Changes to an antibody Fv directed at the toxin YoeB

The target is the bacterial toxin YoeB, with the sequence: MKISFLEDGWHDYLYWQTQDKKTLKRINQIIKDIQRNPFDGIGKPEPLKFDLSGLWSRRINQEHRLIYQVLDNEIIIIQCRYHY

The starting Fv, with heavy and light chains each numbered sequentially, is: VH: QVQLQQSDAELVKPGASVKISCKASGYVFKYDLAHWAKQKPEQGLEWIGYIFPYRGTAKYNEKFKGKATLTADKSSSTAYMQLNSLTSEDSAVYFCKRTNSPHWGQGTTLTVSS VL: DIQMTQSPASLSVSVGETVTITCRASENVQKLLAWYQQKQGKSPQLLVYAASYLADGVPSRFSGSGSGTQYSLKINSLQSEDFGSYYCQHGKGTPYTFGGGTRLEIK

Predicted complex (target, then binder):
Amino acid sequence: MKISFLEDGWHDYLYWQTQDKKTLKRINQIIKDIQRNPFDGIGKPEPLKFDLSGLWSRRINQEHRLIYQVLDNEIIIIQCRYHY
Amino acid sequence: QVQLQQSDAELVKPGASVKISCKASGYVFKYDLAHWAKQKPEQGLEWIGYIFPYRGTAKYNEKFKGKATLTADKSSSTAYMQLNSLTSEDSAVYFCKRTNSPHWGQGTTLTVSS
Amino acid sequence: DIQMTQSPASLSVSVGETVTITCRASENVQKLLAWYQQKQGKSPQLLVYAASYLADGVPSRFSGSGSGTQYSLKINSLQSEDFGSYYCQHGKGTPYTFGGGTRLEIK
Repeated sequence: MKISFLEDGWHDYLYWQTQDKKTLKRINQIIKDIQRNPFDGIGKPEPLKFDLSGLWSRRINQEHRLIYQVLDNEIIIIQCRYHY
Repeated sequence: QVQLQQSDAELVKPGASVKISCKASGYVFKYDLAHWAKQKPEQGLEWIGYIFPYRGTAKYNEKFKGKATLTADKSSSTAYMQLNSLTSEDSAVYFCKRTNSPHWGQGTTLTVSS
Repeated sequence: DIQMTQSPASLSVSVGETVTITCRASENVQKLLAWYQQKQGKSPQLLVYAASYLADGVPSRFSGSGSGTQYSLKINSLQSEDFGSYYCQHGKGTPYTFGGGTRLEIK
């Protein structure tokens, strides 16, 4: 299962790499769980609505969400900072 | 407000090509898949394929490979579907849609007539 | 390809009745299933996504359920505006095939 970061997702990932290693570890755990099962698992997977319809979220913590899209054999990380 | 505005109906001859447009507004076009579907009169829906505008990459139903070509222009938030080598079997209403969205385009009727 | 078998193909019912439409997938689609309503001459409209999430603006008399290979759309207390065609579609992988449709007509 290929993992790809879009520009915002990569910027968010680098932010966590320098600012908060606990949050980065949580993000890495979530990404591994998504690779195992994109639609069920940790972080309360939810399909998103409205202007983000077609995307999925996982809860990083109370303030932050990981937003991703599932393609055939690929997970695309759209964003992993802030709440949508 | 989310809106998908498709180009007008087309009347064309067999063997021709057409390009149907789907102009999006009210959402982040480049991050969502633009899907296309075909519906013949009084019949069901067929999924044609999608375009991922951020990358410009498309996936097709095998049935429509060679018939349909999907593209997108991120700067104008517009998805396109070109249909080639038209026959009467291509006469249908064609819809664009987002993945799990209540918003579909209004449909573009294609009539292929000799 | 994942085939979607939708039943019944048509149904003639009266206002106020409760109806259930089913879709069976040829393999597990992991609740990645949507339901659409299409009125004659109009675009389809999303009713349910991810098997059981009701789209905004859809009346609560509609509900979706199911898992694995078996999914249902239920309409309680049918209203006159509910007549039309209904389609399921899976989202488990390409091609994202539709069910054959169910035409719901006034008895």

All structures and binding effects described here are computed predictions, not measurements.

The first step, light T94K, gives a large predicted loss. In the starting design, light Thr94 in CDR-L3 hydrogen-bonds to target Asp72, whereas the variant cannot be placed reliably on the target. Lysine could in principle pair with aspartate, but it may be too long to replace a short hydroxyl-bearing side chain here. The starting design is kept.

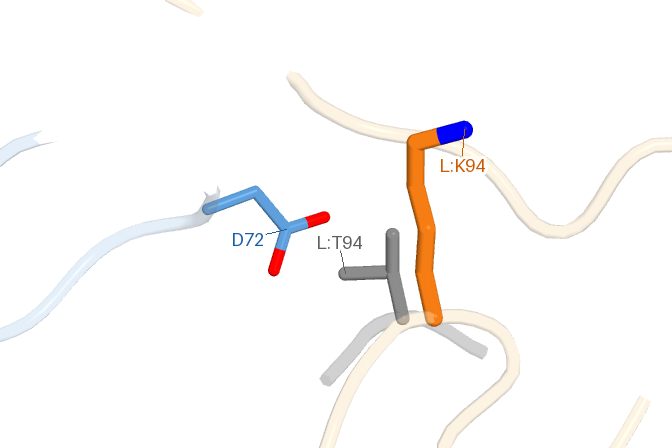
Light T94K near target Asp72, laid onto the earlier pose, with the old side chain gray, the new one orange and target residues blue. In every panel, a dashed line is a polar contact in that particular model; the text goes by what most predictions agree on, which may be fewer bonds.

With heavy P102A, the modelled interaction gets weaker. Heavy Pro102 in CDR-H3 has no consistent target contact at this stage, and the alanine variant has no dependable binding orientation. The contacts do not explain the loss, and the change is set aside.

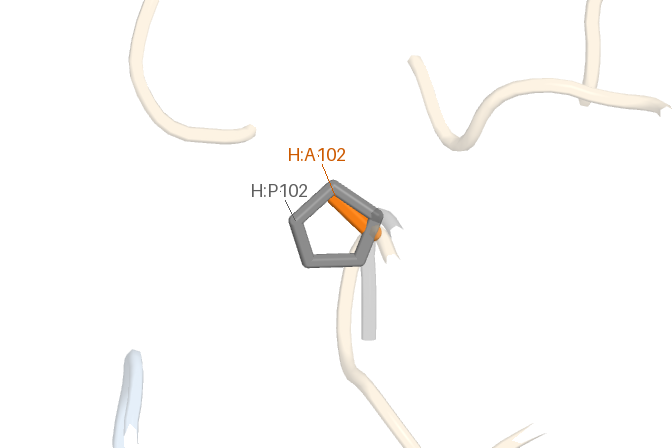
Heavy P102A laid onto the earlier pose, with no target residue close enough to draw.

Combining heavy Y31F, L33Y and R55Y makes the Fv much less likely to bind, by the model. Heavy Tyr31 in CDR-H1 lies against target Leu6 and hydrogen-bonds to Asp8, while heavy Leu33 rests on target Gln69 and Leu71. Heavy Arg55 in CDR-H2 hydrogen-bonds to target Ser4 and pairs with Glu74, though it sits near the like charge of Lys2. The discarded variant has no reliable pose. It removes a hydroxyl, adds bulk and deletes a charge at once, so the cause cannot be singled out.

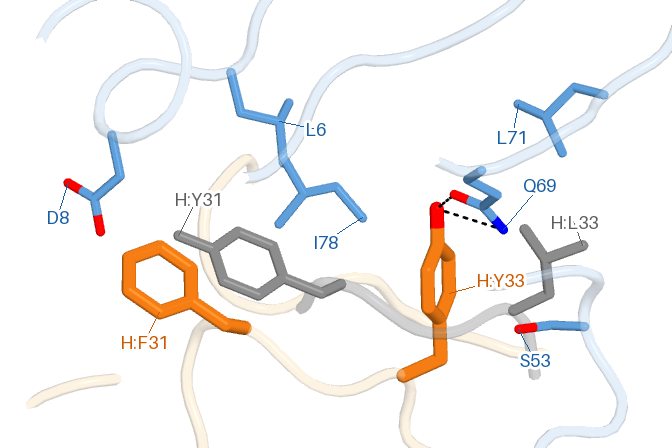
Heavy Y31F and L33Y with target Leu6, Asp8, Ser53, Gln69, Leu71 and Ile78.

Predicted affinity increases with heavy P53T, which is carried forward. Neither residue at this CDR-H2 position makes steady contact with the target. Elsewhere, heavy Phe29 now meets target Leu55, heavy Lys30 forms a salt bridge with target Asp8, and light Gln30 hydrogen-bonds to target Asn37. Heavy Arg55 loses its bond to target Ser4 but also escapes Lys2. Removing proline's backbone constraint may let the neighbouring loops settle more favorably.

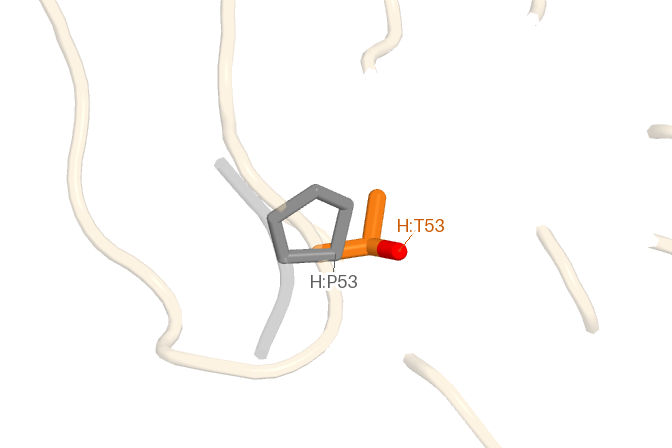
Heavy P53T, with no target residue within drawing range.

Heavy S101I is expected to be a weaker binder than the best design so far. The serine in CDR-H3 only grazes target Phe50; the isoleucine lies against target Ser53 and Gly54, in a different binding pose. The branched side chain may not fit the earlier arrangement, and serine is retained.

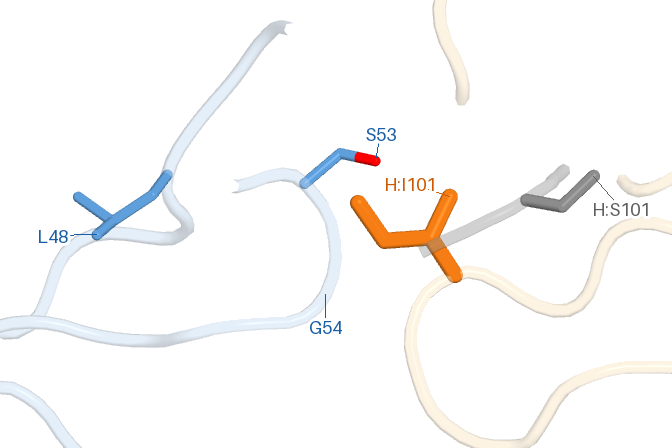
Heavy S101I with target Leu48, Ser53 and Gly54, the old binder laid onto the new pose.

The next step, light G93Y, brings a predicted gain and is adopted. Glycine and tyrosine at this CDR-L3 position both just brush target Asp72, and light Lys92 loses its contact with target Phe39. The contacts offer no explanation, although replacing a flexible glycine might steady the loop.

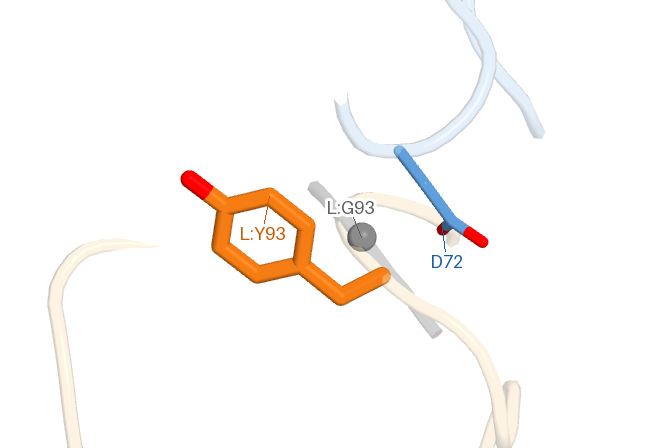
Light G93Y beside target Asp72.

Light L32V leaves predicted affinity essentially unchanged. Leucine in CDR-L1 touches both target Phe39 and Trp56, while the shorter valine reaches only Phe39. The tryptophan contact therefore seems dispensable, but the best design so far stays as it is.

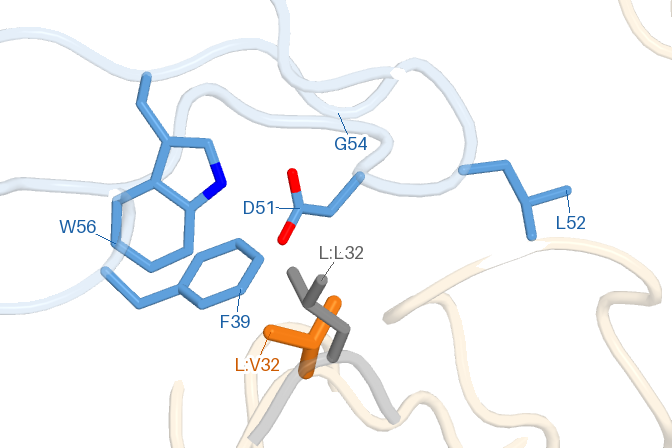
Light L32V with target Phe39, Asp51, Leu52, Gly54 and Trp56.

When heavy V28I, heavy P102A and light L32V are made together, the modelled interaction gets stronger, and all three enter the best design so far. Heavy position 28 in CDR-H1 has no steady target contact with either residue. Heavy Pro102 by now rests on target Phe50, which alanine only skims, and light Val32 again keeps target Phe39 while giving up Trp56. These reduced contacts do not explain the gain, and no single change can take the credit. Heavy P102A gave a predicted loss in the starting design, so its effect may depend on the surrounding sequence.

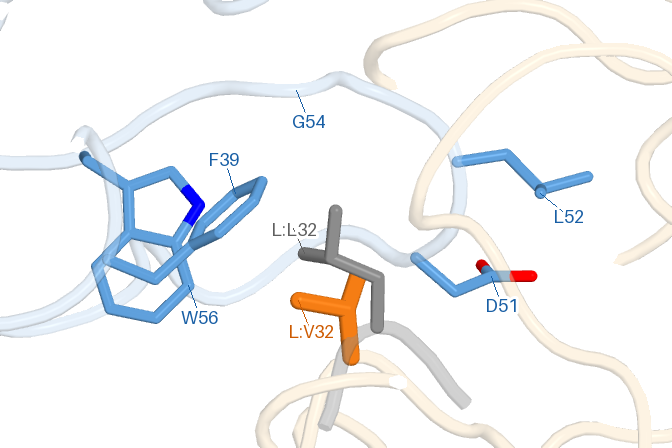
Light L32V with target Phe39, Trp56 and the nearby Asp51, Leu52 and Gly54.

Heavy Y54L, heavy S101I and light G91N together lower predicted affinity sharply and are dropped. Heavy Tyr54 in CDR-H2 covers target Leu6, but leucine makes no steady contact. Neither does heavy Ile101, nor either residue at light position 91 in CDR-L3. The pose shifts, breaking the salt bridges from heavy Lys30 to target Glu7 and Asp8 and the hydrogen bond from heavy Tyr31 to target Asp8.

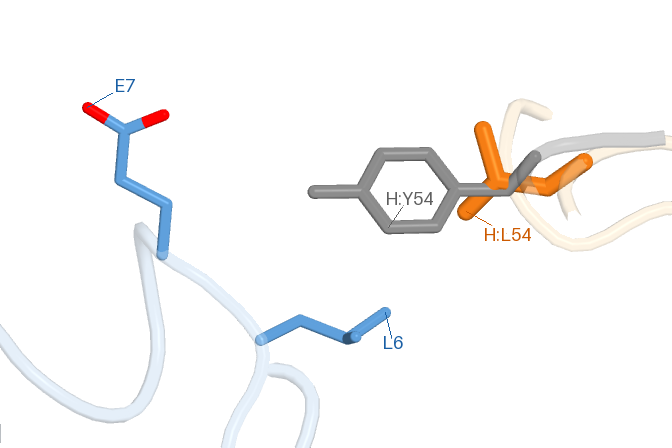
Heavy Y54L with target Leu6 and Glu7.

A step combining heavy S101I, light G91N and light Y96N produces a large predicted loss. Light Tyr96 in CDR-L3 gives up its packing on target Leu52, and the asparagine replacing it scarcely reaches target Asp72. Heavy Ile101 has no steady partner. In the shifted pose, light Asn91 forms a backbone hydrogen bond with target Asp72, heavy Tyr50 also bonds to that aspartate, and light Lys31 pairs with target Asp40. These polar additions apparently cannot offset the losses, which include heavy Phe52 on target Ile76 and heavy Tyr54 on target Leu6. None of the changes is kept.

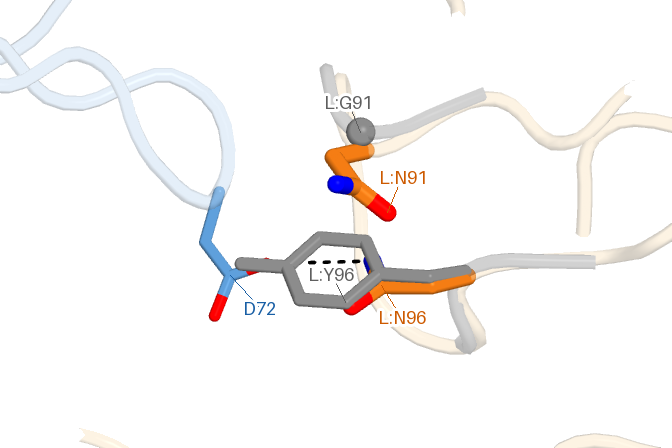
Light Y96N and G91N near target Asp72, the old binder laid onto the new pose.

On its own, light Y96N is less likely to bind, by the model, though the drop is smaller than in that combination. The contact with target Leu52 again gives way to a faint one with Asp72. As the pose moves, heavy Tyr27 and Tyr50 gain target Asp51 and Asp72, respectively, but heavy Lys30 and Tyr31 lose their bonds to the acidic target pair Glu7 and Asp8. A small amide is probably a poor substitute for an aromatic ring against leucine, so the tyrosine stays.

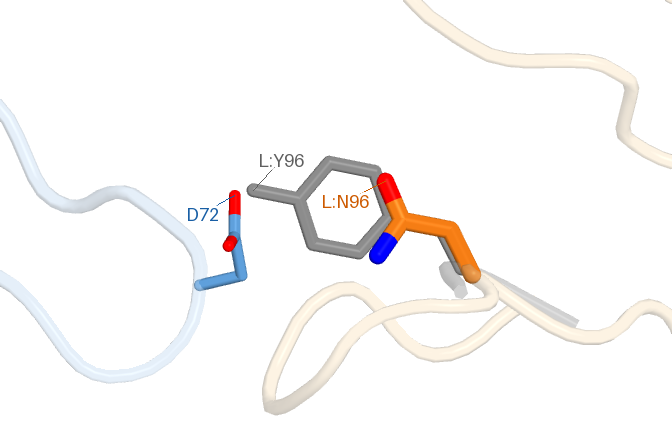
Light Y96N near target Asp72, the old binder laid onto the new pose.

Heavy Y54L alone makes the modelled interaction much weaker. The contact with target Leu6 disappears and the pose shifts, separating heavy Lys30, Phe52 and Arg55 from target Glu7, Ile76 and Glu74, respectively. The light chain gains contacts with target Phe39 and Asp40, evidently without compensating. Hydrophobicity seems insufficient here without the reach and flat face of tyrosine, which is retained. This change could by itself account for the loss in the earlier combination containing it.

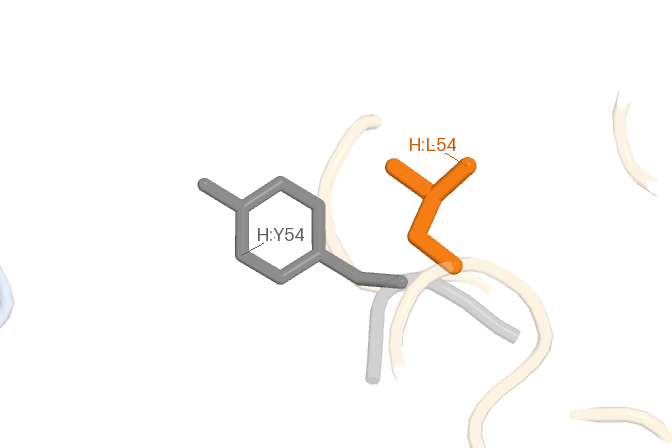
Heavy Y54L, the old binder laid onto the new pose, with no target residue near enough to draw.

The combination of light Y49H, D56N and T94L is expected to be a far weaker binder and is not adopted. Light Tyr49, a framework residue, spans target Pro47, Lys49 and Asp51, while histidine touches Pro47 and Trp56. Neutralizing light Asp56 in CDR-L2 removes its salt bridge to target Lys49, leaving only a glancing contact with Phe50. Light Leu94 still lies against target Asp72 but lacks the threonine's side-chain and backbone hydrogen bonds. The pose shifts and CDR-H2 loses target Leu6, Glu74 and Ile76. Each change's share of the loss is unresolved.

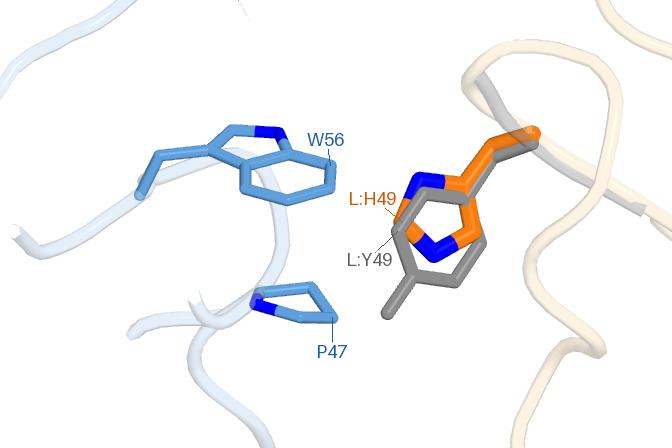
Light Y49H with target Pro47 and Trp56, the old binder laid onto the new pose.

Predicted affinity decreases steeply with heavy G56D, so glycine remains. Neither residue at this CDR-H2 position contacts the target steadily, leaving the result unexplained by contacts. The loop may need a backbone conformation that glycine adopts more easily.

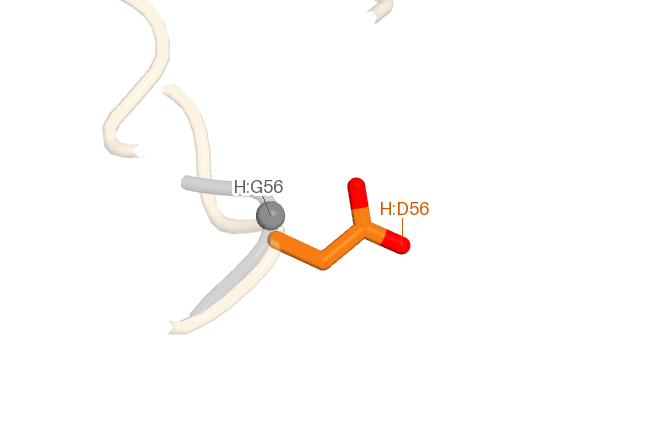
Heavy G56D, with no target residue close enough to be shown.

Heavy K30P, heavy N100F and light V32L jointly give a large predicted loss and are discarded. Proline at heavy position 30 in CDR-H1 abolishes the salt bridges to target Glu7 and Asp8. In CDR-H3, heavy Asn100 touches target Phe50, whereas phenylalanine lies against target Leu48, Lys49 and Leu55. Light Leu32 regains target Trp56, a difference that mattered little earlier. Suspicion thus falls on the heavy-chain changes, and the added hydrophobic contacts do not rescue the design.

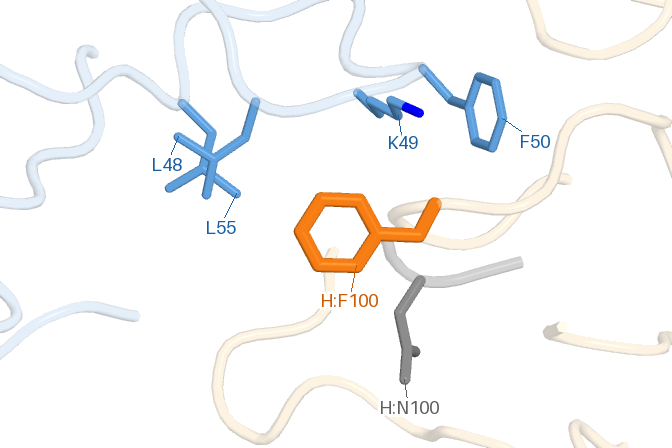
Heavy N100F with target Leu48, Lys49, Phe50 and Leu55.

With light Y49R, Y93M and T94S, the Fv is far less likely to bind, by the model. Light Arg49 keeps target Pro47 but trades Lys49 and Asp51 for Trp56. Light Met93 touches target Asn73 rather than brushing Asp72, and light Ser94 preserves only the backbone hydrogen bond to target Asp72. The pose moves, and the heavy chain loses contacts with target Leu6, Glu7 and Ile76. This variant is also set aside. Like the earlier one altering both light Tyr49 and Thr94, it suggests that the pair helps position the Fv, without separating their roles.

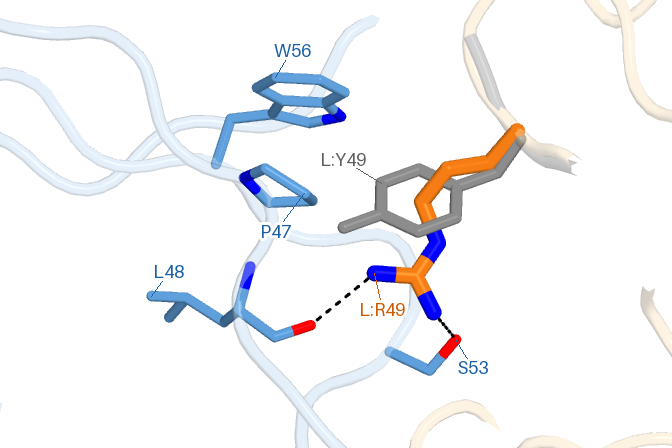
Light Y49R with target Pro47, Leu48, Ser53 and Trp56, the old binder laid onto the new pose.

Light V32K makes the modelled interaction far weaker, and valine is kept. Lysine reaches target Trp56 as well as Phe39, but the pose shifts. Light Gln30 loses its hydrogen bond to target Asn37, and light Tyr49 and Asp56 both lose target Lys49. Since leucine touches the same two rings without such a penalty, lysine's charge or extra length is the likely problem.

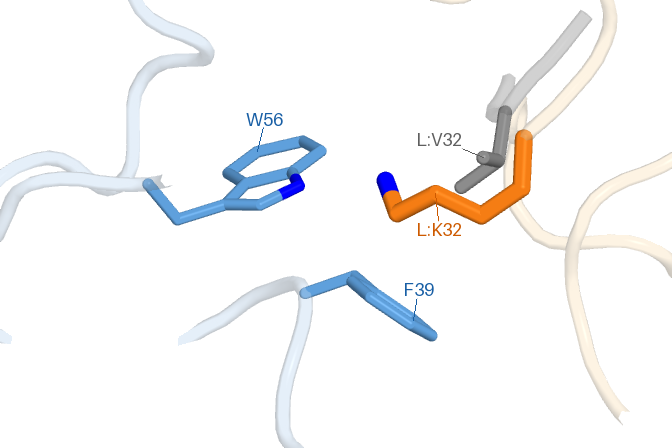
Light V32K with target Phe39 and Trp56.

The best design overall carries heavy V28I, P53T and P102A with light L32V and G93Y. It is expected to be a much stronger binder than the starting Fv, and its interface is predicted with confidence. Its sequence is: VH: QVQLQQSDAELVKPGASVKISCKASGYIFKYDLAHWAKQKPEQGLEWIGYIFTYRGTAKYNEKFKGKATLTADKSSSTAYMQLNSLTSEDSAVYFCKRTNSAHWGQGTTLTVSS VL: DIQMTQSPASLSVSVGETVTITCRASENVQKVLAWYQQKQGKSPQLLVYAASYLADGVPSRFSGSGSGTQYSLKINSLQSEDFGSYYCQHGKYTPYTFGGGTRLEIK

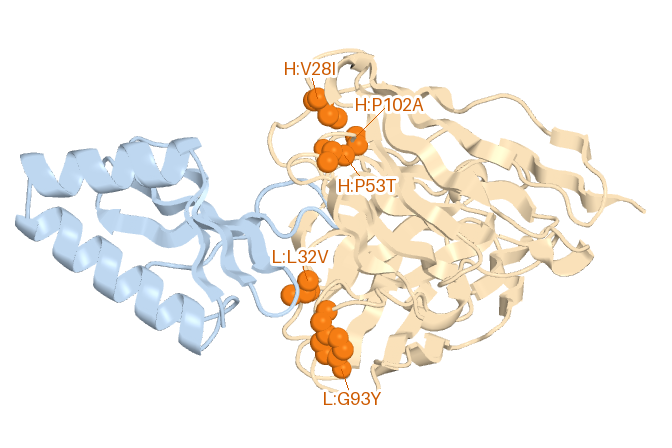
The whole final complex, with the target pale blue, the binder pale orange and the side chains that differ from the start as orange spheres.

Against YoeB, the predictions favor aromatic side chains on exposed hydrophobic residues. The clearest cases are heavy Tyr54 on target Leu6 and light Tyr96 on target Leu52, each supported by a single change. The model also places heavy Tyr31 on target Leu6 and Ile78, heavy Phe52 on target Ile76, and light Tyr49 along target Pro47, Lys49 and Asp51. Target Phe39 suits an uncharged aliphatic residue at light position 32, and target Asp72 suits the short, hydrogen-bonding light Thr94.

Complementary charges accompany this packing, although none is tested alone. Heavy Lys30 pairs with target Glu7 and Asp8, heavy Arg55 with target Glu74, heavy Lys97 with target Asp51, and light Asp56 with target Lys49. The predictions favor keeping heavy Gly56 and Ser101, and avoiding lysine at light positions 32 and 94 or smaller replacements for heavy Tyr54 and light Tyr96. Predicted gains come from positions with little direct contact, such as heavy Thr53 and light Tyr93, while new contacts that come with a displaced pose consistently accompany predicted losses.